Mutations in an antibody Fv against a glyoxalase-family protein

A tryptophan in a target loop is the most distinctive residue of this site, which also includes strands bearing phenylalanines and a histidine. The target is a glyoxalase/bleomycin resistance protein/dioxygenase superfamily protein from Actinomycetes. All structures and binding outcomes here are computed, not measured.

Target: MSEVHRDGGSERRAFPVLYTPQVTATVRFYERLGFSRRVQHPSEGEPEFVGMVRDSAELAVAHSDIPARQDVGSVAADGPFELFVLLGDVDGTVRELREQGVPVVREPFDMPWGERVATLADPSGNRVAVASPVDSTRS

Starting Fv: VH: QVQLQESGPGLVKPSETLSLTCAVSGYSLGSFVLVGWIRQPPGKGLEWIGSILIFYLTLYNPSLKSRVTISVDTSKNQFSLKLSSVTAADTAVYYCAGPGNWNKGFDNWGQGTLVTVSS VL: QSVLTQPPSVSAAPGQKVTISCSGSSSNIGKRSVSWYQQLPGTAPKKLIYDNNKRPSGIPDRFSGSKSGTSATLGITGLQTGDEADYYCGTRDSSDRLVFGGGTKLEIK

Computed backbone of the complex, before any changes:
């Protein structure tokens, strides 16, 4: 059983999504660093999204156009990546951080895969996508 | 060791929403993996309902797309199925399945849970 | 009506062999790998074959798979009474949606 105890951050609940017009070449670079492909889409031919793992480390490589195609509030990858951070309450976190002056690049939105995601900017302007489960009771 | 367990009401009234949860152990849904739901009406074949490539994409069976939602709760390591406006034709054994990828299918299936749509 | 076509049933005696066909199209089997599943009475499906011809750990080599063009075949040799089950082929369509055949009931007589 590889289940770990969930204690507010004992698991690594963050990972980068790397945006590139050169998905295959970027995937091969990370393969040379010991990452392997766990999933990809499309499953045949040139992939547009590849989830990669190395032991407990995870990252994804995604085509620059994917955010725009999924209507997720980000433009065709203006920056090279976003750091995804998994939280318990995105709406509450965004509300609190906005009060503290944190830029909100994209408001919370329900994503097709069942996560609610917002995008923040850190003090250096790096994009941070914060995500929590969609509340099934929300209309 | 990966285990999947379906749970939810076994009886649903017509026009209401069928709601099931799959609890996953032995592997994290806070990861890039494929999971899915498949159903089997009594005496009939397998029908794929939908799949999630977590953090990227949800795909649904076109015949069910207008009525189905699959979602993931990574904090509980569970994923769920909601099927709205059910009729007797939605009576089936419902299976959750995972982990998987597109090339290898699903490694594990839950034992299945019968959901009957009846007044 | 299934996207993938299988015979509704096949039968054979213990110790013999059978093949089960699965016919699709150039947009599914022709471009995508095929998996096969065994469903024993009252149980969940179990993966028998993936990636056209590979066996998961624990599946005996008397189960085999092949693909040619837009068709796939499951072969079972040395039939045992415990092989009496429904068998399904599965693959993906051009949008990576999962599709199954209608199933083939294997009867051991």
């Amino acid at each position: 059983m590889s289940e770990v105890h969930r204690d507010g951050g004992s698991e690594r609940r963050a990972f980068p999504v790397l945006y590139t017009p050169q998905v295959t070449a970027t995937v091969r670079f990370y393969e040379r660093l010991g990452f392997s492909r766990r999933v990809q889409h499309p499953s045949e031919g040139e992939p547009e999204f590849v989830g990669m793992v190395r032991d407990s480390a995870e990252l994804a490589v995604a085509h620059s156009d994917i955010p725009a195609r999924q209507d997720v509030g980000s433009v065709a990858a203006d920056g090279p990546f976003e750091l995804f951070v998994l939280l318990g309450d995105v709406d509450g976190t965004v509300r609190e951080l906005r009060e503290q002056g944190v830029p909100v690049v994209r408001e919370p939105f329900d994503m097709p895969w069942g996560e609610r995601v917002a995008t923040l900017a850190d003090p250096s302007g790096n994009r941070v996508a914060v995500a929590s489960p969609v509340d099934s009771t929300r209309s | 060791q990966v285990q999947l367990q379906e749970s939810g009401p076994g009886l649903v009234k017509p026009s209401e929403t069928l709601s099931l949860t799959c609890a996953v152990s032995g592997y994290s849904l806070g990861s890039f993996v494929l999971v899915g739901w498949i159903r089997q009406p009594p005496g009939k074949g397998l029908e794929w309902i939908g799949s999630i490539l977590i953090f990227y994409l949800t795909l649904y069976n076109p015949s069910l797309k207008s009525r189905v939602t699959i979602s993931v709760d990574t904090s509980k390591n569970q994923f769920s199925l909601k099927l709205s406006s059910v009729t007797a034709a939605d009576t089936a054994v419902y299976y959750c399945a995972g982990p998987g990828n597109w090339n290898k299918g699903f490694d594990n299936w839950g034992q299945g849970t019968l959901v009957t749509v009846s007044s | 009506q299934s996207v993938l076509t299988q015979p509704p049933s096949v039968s054979a005696a213990p110790g013999q062999k059978v093949t089960i066909s699965c016919s699709g199209s150039s947009s599914n089997i022709g471009k995508r790998s095929v998996s096969w599943y065994q469903q024993l009475p009252g149980t969940a499906p179990k993966k028998l074959i993936y990636d056209n011809n590979k066996r998961p750990s624990g599946i005996p080599d008397r189960f085999s798979g092949s693909k040619s063009g837009t068709s796939a075949t499951l072969g079972i040799t040395g039939l045992q009474t415990g092989d009496e089950a429904d068998y399904y082929c599965g693959t993906r369509d051009s949008s990576d949606r999962l599709v199954f055949g209608g199933g083939t009931k294997l009867e051991i007589k």

Numbering is sequential along each chain, and binder residues are marked heavy or light. Each trial is compared with the reference, the best design so far.

1. Heavy Y56W, in CDR-H2, ranks far lower. Heavy Tyr56 lies against target His41, Phe49, Ile66 and Gln70, and its backbone hydrogen-bonds to Gln70. The tryptophan variant cannot be placed reliably, perhaps because the double ring is too bulky here.

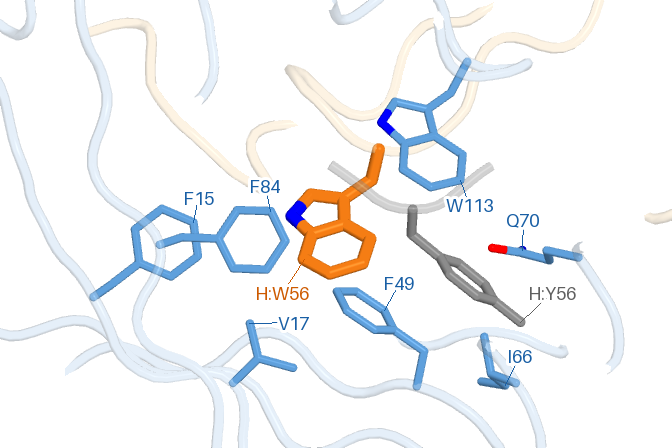
Heavy Y56W near target Phe49, Ile66 and Gln70, with the old side chain gray, the new one orange and target residues blue. Dashes in these pictures mark polar contacts in a single prediction; the discussion ignores those that don't recur across predictions.

2. Heavy F55W/W102G ranks higher and becomes the reference. In CDR-H2, heavy Trp55 keeps the phenylalanine's contacts with target Phe15, Leu86 and Glu115 and adds Phe84, Trp113 and Ala131. In CDR-H3, glycine gives up contacts with target Gln40, His41 and Ser43. Heavy Tyr56 gains a hydrogen bond to target Glu48, and the light Ser33 backbone to target Glu44. Better filling of a largely hydrophobic pocket is a plausible cause, though neither mutation is tested alone.

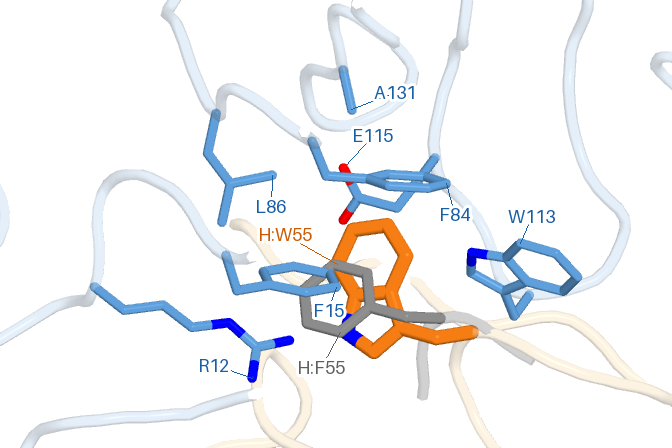
Heavy F55W among target Phe15, Phe84, Leu86 and Trp113.

3. Heavy W55G/Y56F is computed to be strongly unfavorable. Glycine vacates the tryptophan's pocket and only grazes target Trp113 and Glu115. Heavy Phe56 still meets target His41, Phe49 and Ile66, but the hydrogen bonds to Glu48 and Gln70 disappear.

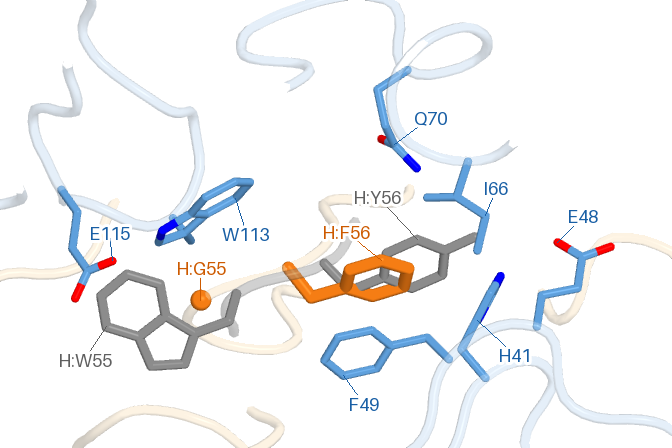
Heavy W55G/Y56F with target His41, Phe49, Trp113 and Glu115.

4. Heavy T58N/light D96I is expected to be a much weaker binder. Heavy Thr58 only brushes target Pro112, whereas light Asp96, in CDR-L3, hydrogen-bonds to target His41 and Ser43. No dependable pose emerges. Losing the aspartate's polar contacts seems the likelier cause.

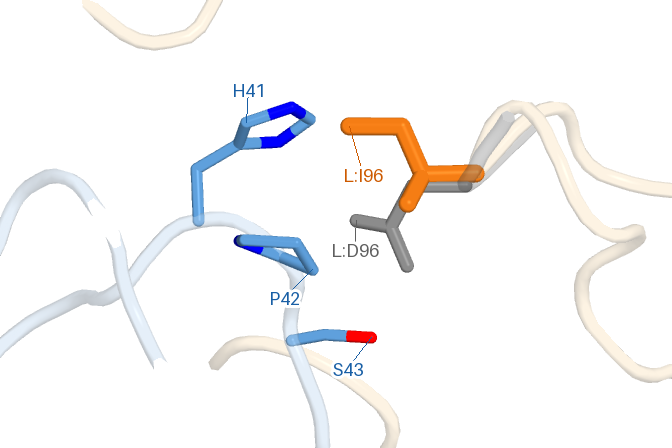
Light D96I laid onto the reference pose, beside target His41, Pro42 and Ser43.

5. Heavy I54T/N103G is computed to be favorable, and both mutations are carried forward. Heavy Ile54 makes only glancing contact with target Trp113, as does heavy Asn103 with target Arg38 and Val39. Neither replacement touches the target consistently, and hydrogen bonds to target Arg38 and His41 are lost elsewhere. The contacts do not explain the gain.

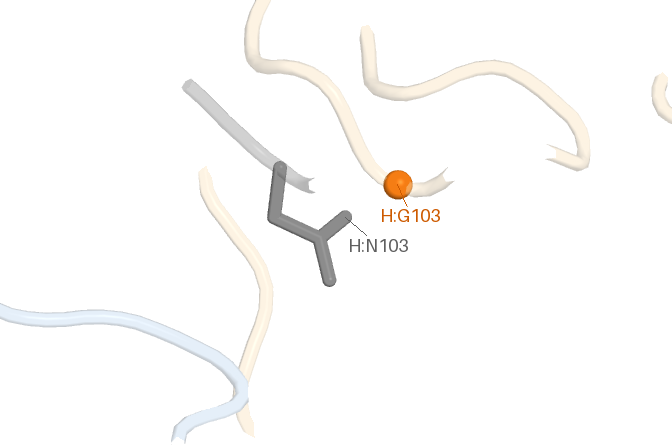
Heavy N103G, with the old binder laid onto the new pose and no target residue near enough to draw.

6. Heavy Y56R ranks far below the reference. Arginine touches target Phe49 and Trp113 but loses the tyrosine's contacts with His41, Glu48, Ile66 and Gln70. Neighboring heavy Trp55 also parts from target Glu115 and Ala131. A flexible, charged side chain appears to be a poor substitute for the ring.

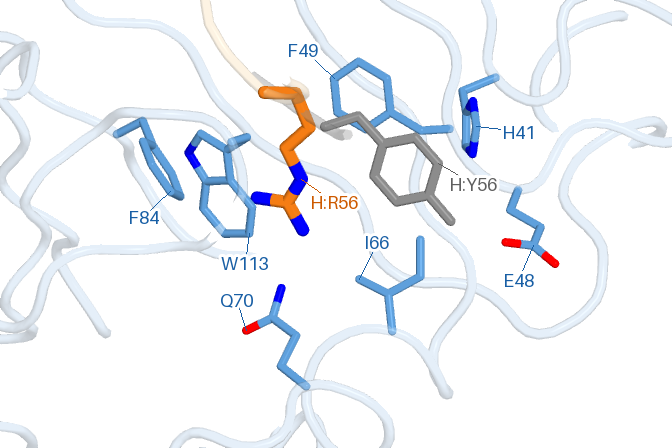
Heavy Y56R with target His41, Glu48, Phe49 and Trp113.

7. With heavy L57Y/light S33K, a weaker binder is expected. Heavy Tyr57 rests on target His41, as the leucine does. In CDR-L1, light Lys33 keeps the backbone hydrogen bond to target Glu44 but trades the serine's side-chain bond for packing. That trade may contribute, as may heavy Phe32 losing touch with target Arg38 and Val39.

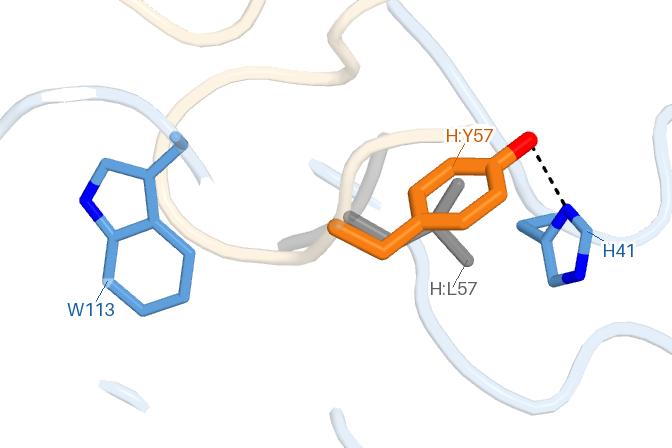
Heavy L57Y with target His41 and Trp113.

8. Heavy Y56F ranks about level with the reference, which stays. Phenylalanine preserves the packing and the backbone bond to target Gln70, losing only the hydrogen bond to target Glu48. The ring thus seems to matter more than its hydroxyl, which points to heavy W55G as the main cost in trial 3.

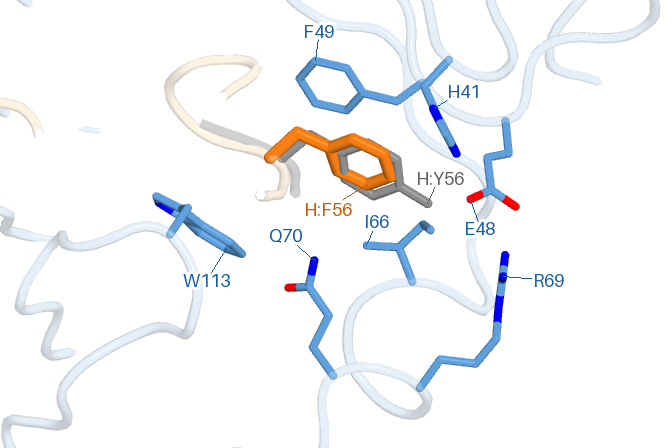
Heavy Y56F among target His41, Glu48, Phe49 and Ile66.

9. Heavy F32R/light R32H is computed to be highly unfavorable. Heavy Phe32, in CDR-H1, covers a mostly nonpolar patch including target Phe15, Val39, Phe49, Gly51 and Ala60, while light Arg32 leans on target Glu44. The variant has no trustworthy pose. Burying a charge in that patch is probably costly, but the mutations are not separated.

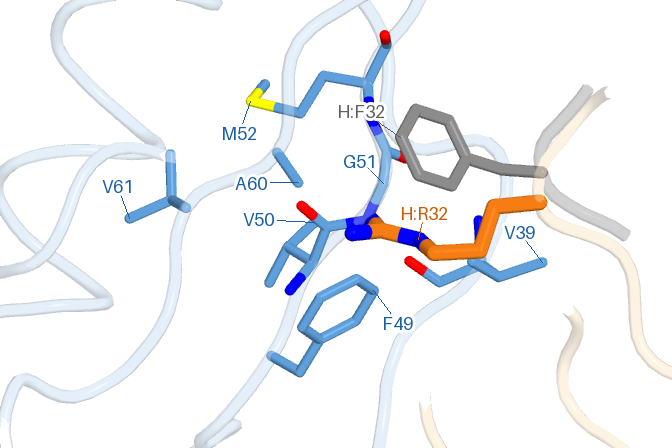
Heavy F32R laid onto the reference pose, near target Val39, Phe49, Gly51 and Ala60.

10. Light R32H/D96V ranks much lower. Histidine loses the arginine's contact with target Glu44. Valine touches only target Pro42, without the aspartate's hydrogen bonds to Ser43. The pose shifts, and heavy Tyr56 separates from target His41, suggesting that these light-chain contacts help orient the Fv.

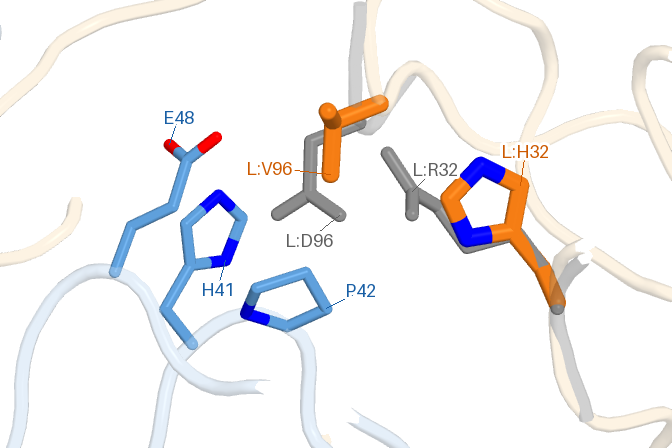
Light R32H/D96V near target His41, Pro42 and Glu48, with the old binder laid onto the new pose.

11. Heavy Y56D is expected to bind far more weakly. The tyrosine ring is gone, and no reliable complex is predicted. Aspartate is probably too short and polar to cover target Phe49 and Ile66, and it may repel target Glu48.

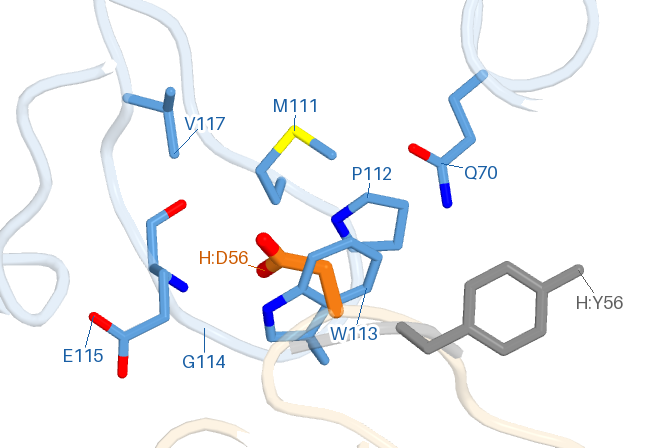
Heavy Y56D laid onto the reference pose, with target Gln70, Trp113 and Glu115.

12. Heavy S31H, in CDR-H1, ranks higher and is kept. Like serine, histidine hydrogen-bonds to target Glu58, but it also packs against Glu58 and Arg13, so its polar ring seems to suit this charged patch. Elsewhere, heavy Leu53 reaches target Gln40, heavy Thr54 meets target Trp113, and heavy Val72 in the framework bonds backbone to backbone with target Pro112.

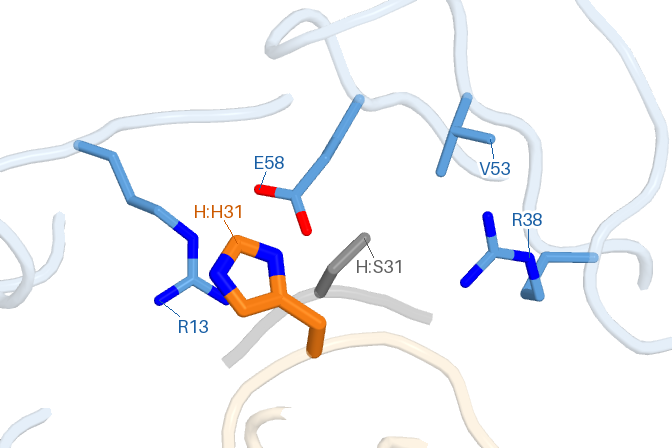
Heavy S31H with target Arg13, Arg38, Val53 and Glu58.

13. Light S33G/D96I is computed to be very unfavorable. Glycine loses the serine's hydrogen bonds to target Glu44. Isoleucine touches target His41 but cannot reproduce the aspartate's bonds to His41 and Ser43. The Fv shifts, and heavy-chain contacts with target Arg13 and Arg38 are lost, again suggesting a polar anchor on the light chain.

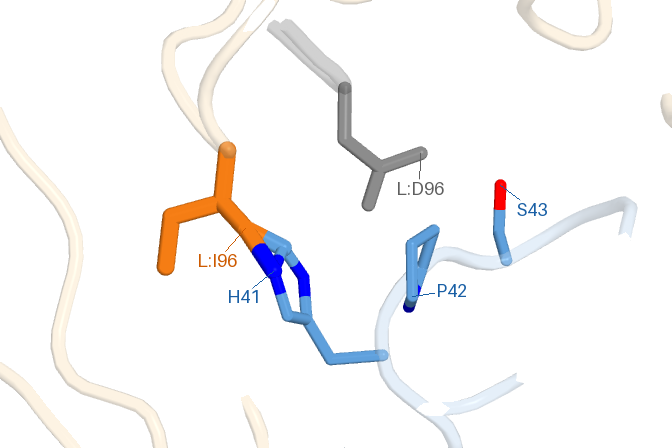
Light D96I beside target His41, Pro42 and Ser43.

14. Heavy L53T/light D96Y ranks far lower. Heavy Leu53 nestles against target Val39, Gln40, His41 and Phe49, while light Asp96 bonds to target His41 and Ser43. Threonine offers less nonpolar surface and tyrosine may crowd the loop, but without a credible pose the cause remains uncertain.

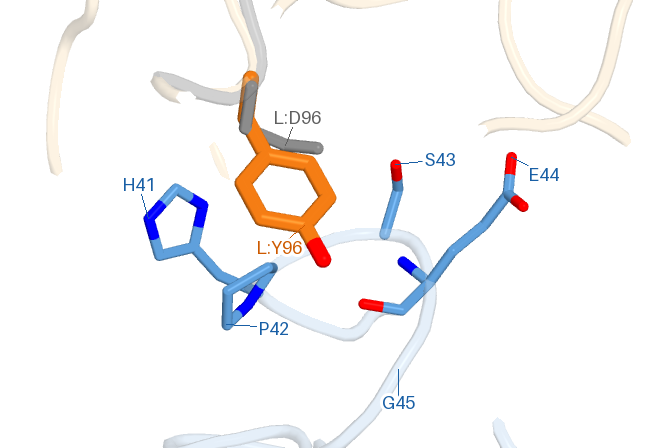
Light D96Y laid onto the reference pose, beside target His41, Pro42, Ser43 and Glu44.

The best design carries heavy S31H/I54T/F55W/W102G/N103G. It ranks far higher than the start, and its interface is predicted with confidence.

Final Fv: VH: QVQLQESGPGLVKPSETLSLTCAVSGYSLGHFVLVGWIRQPPGKGLEWIGSILTWYLTLYNPSLKSRVTISVDTSKNQFSLKLSSVTAADTAVYYCAGPGNGGKGFDNWGQGTLVTVSS VL: QSVLTQPPSVSAAPGQKVTISCSGSSSNIGKRSVSWYQQLPGTAPKKLIYDNNKRPSGIPDRFSGSKSGTSATLGITGLQTGDEADYYCGTRDSSDRLVFGGGTKLEIK

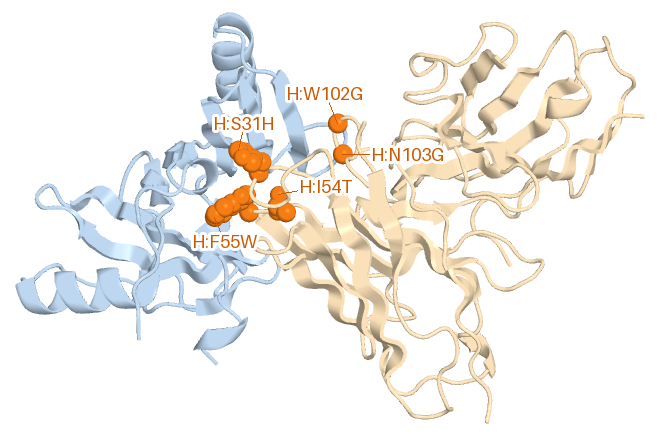
The final complex, with the target pale blue, the binder pale orange and side chains that differ from the start as orange spheres.

The predictions favor an aromatic core on the heavy chain. Tryptophan at heavy 55 fills the pocket around target Phe15, Phe84 and Trp113, and either tyrosine or phenylalanine at heavy 56 covers target Phe49 and Ile66. Heavy Phe32 and Leu53 supply nonpolar packing on the strands. Around this core, the predictions favor polar partners: histidine at heavy 31 beside target Arg13 and Glu58, light Asp96 at target His41 and Ser43, and light Arg32 and Ser33 at target Glu44. Only heavy 31 and 56 are tested alone, so the other preferences are less certain.

The predictions argue against charge or a double ring at heavy 56 and, from paired mutations, against glycine at heavy 55 or arginine at heavy 32. They also favor keeping light Asp96, since every pair that puts a hydrophobic or aromatic side chain there ranks far lower.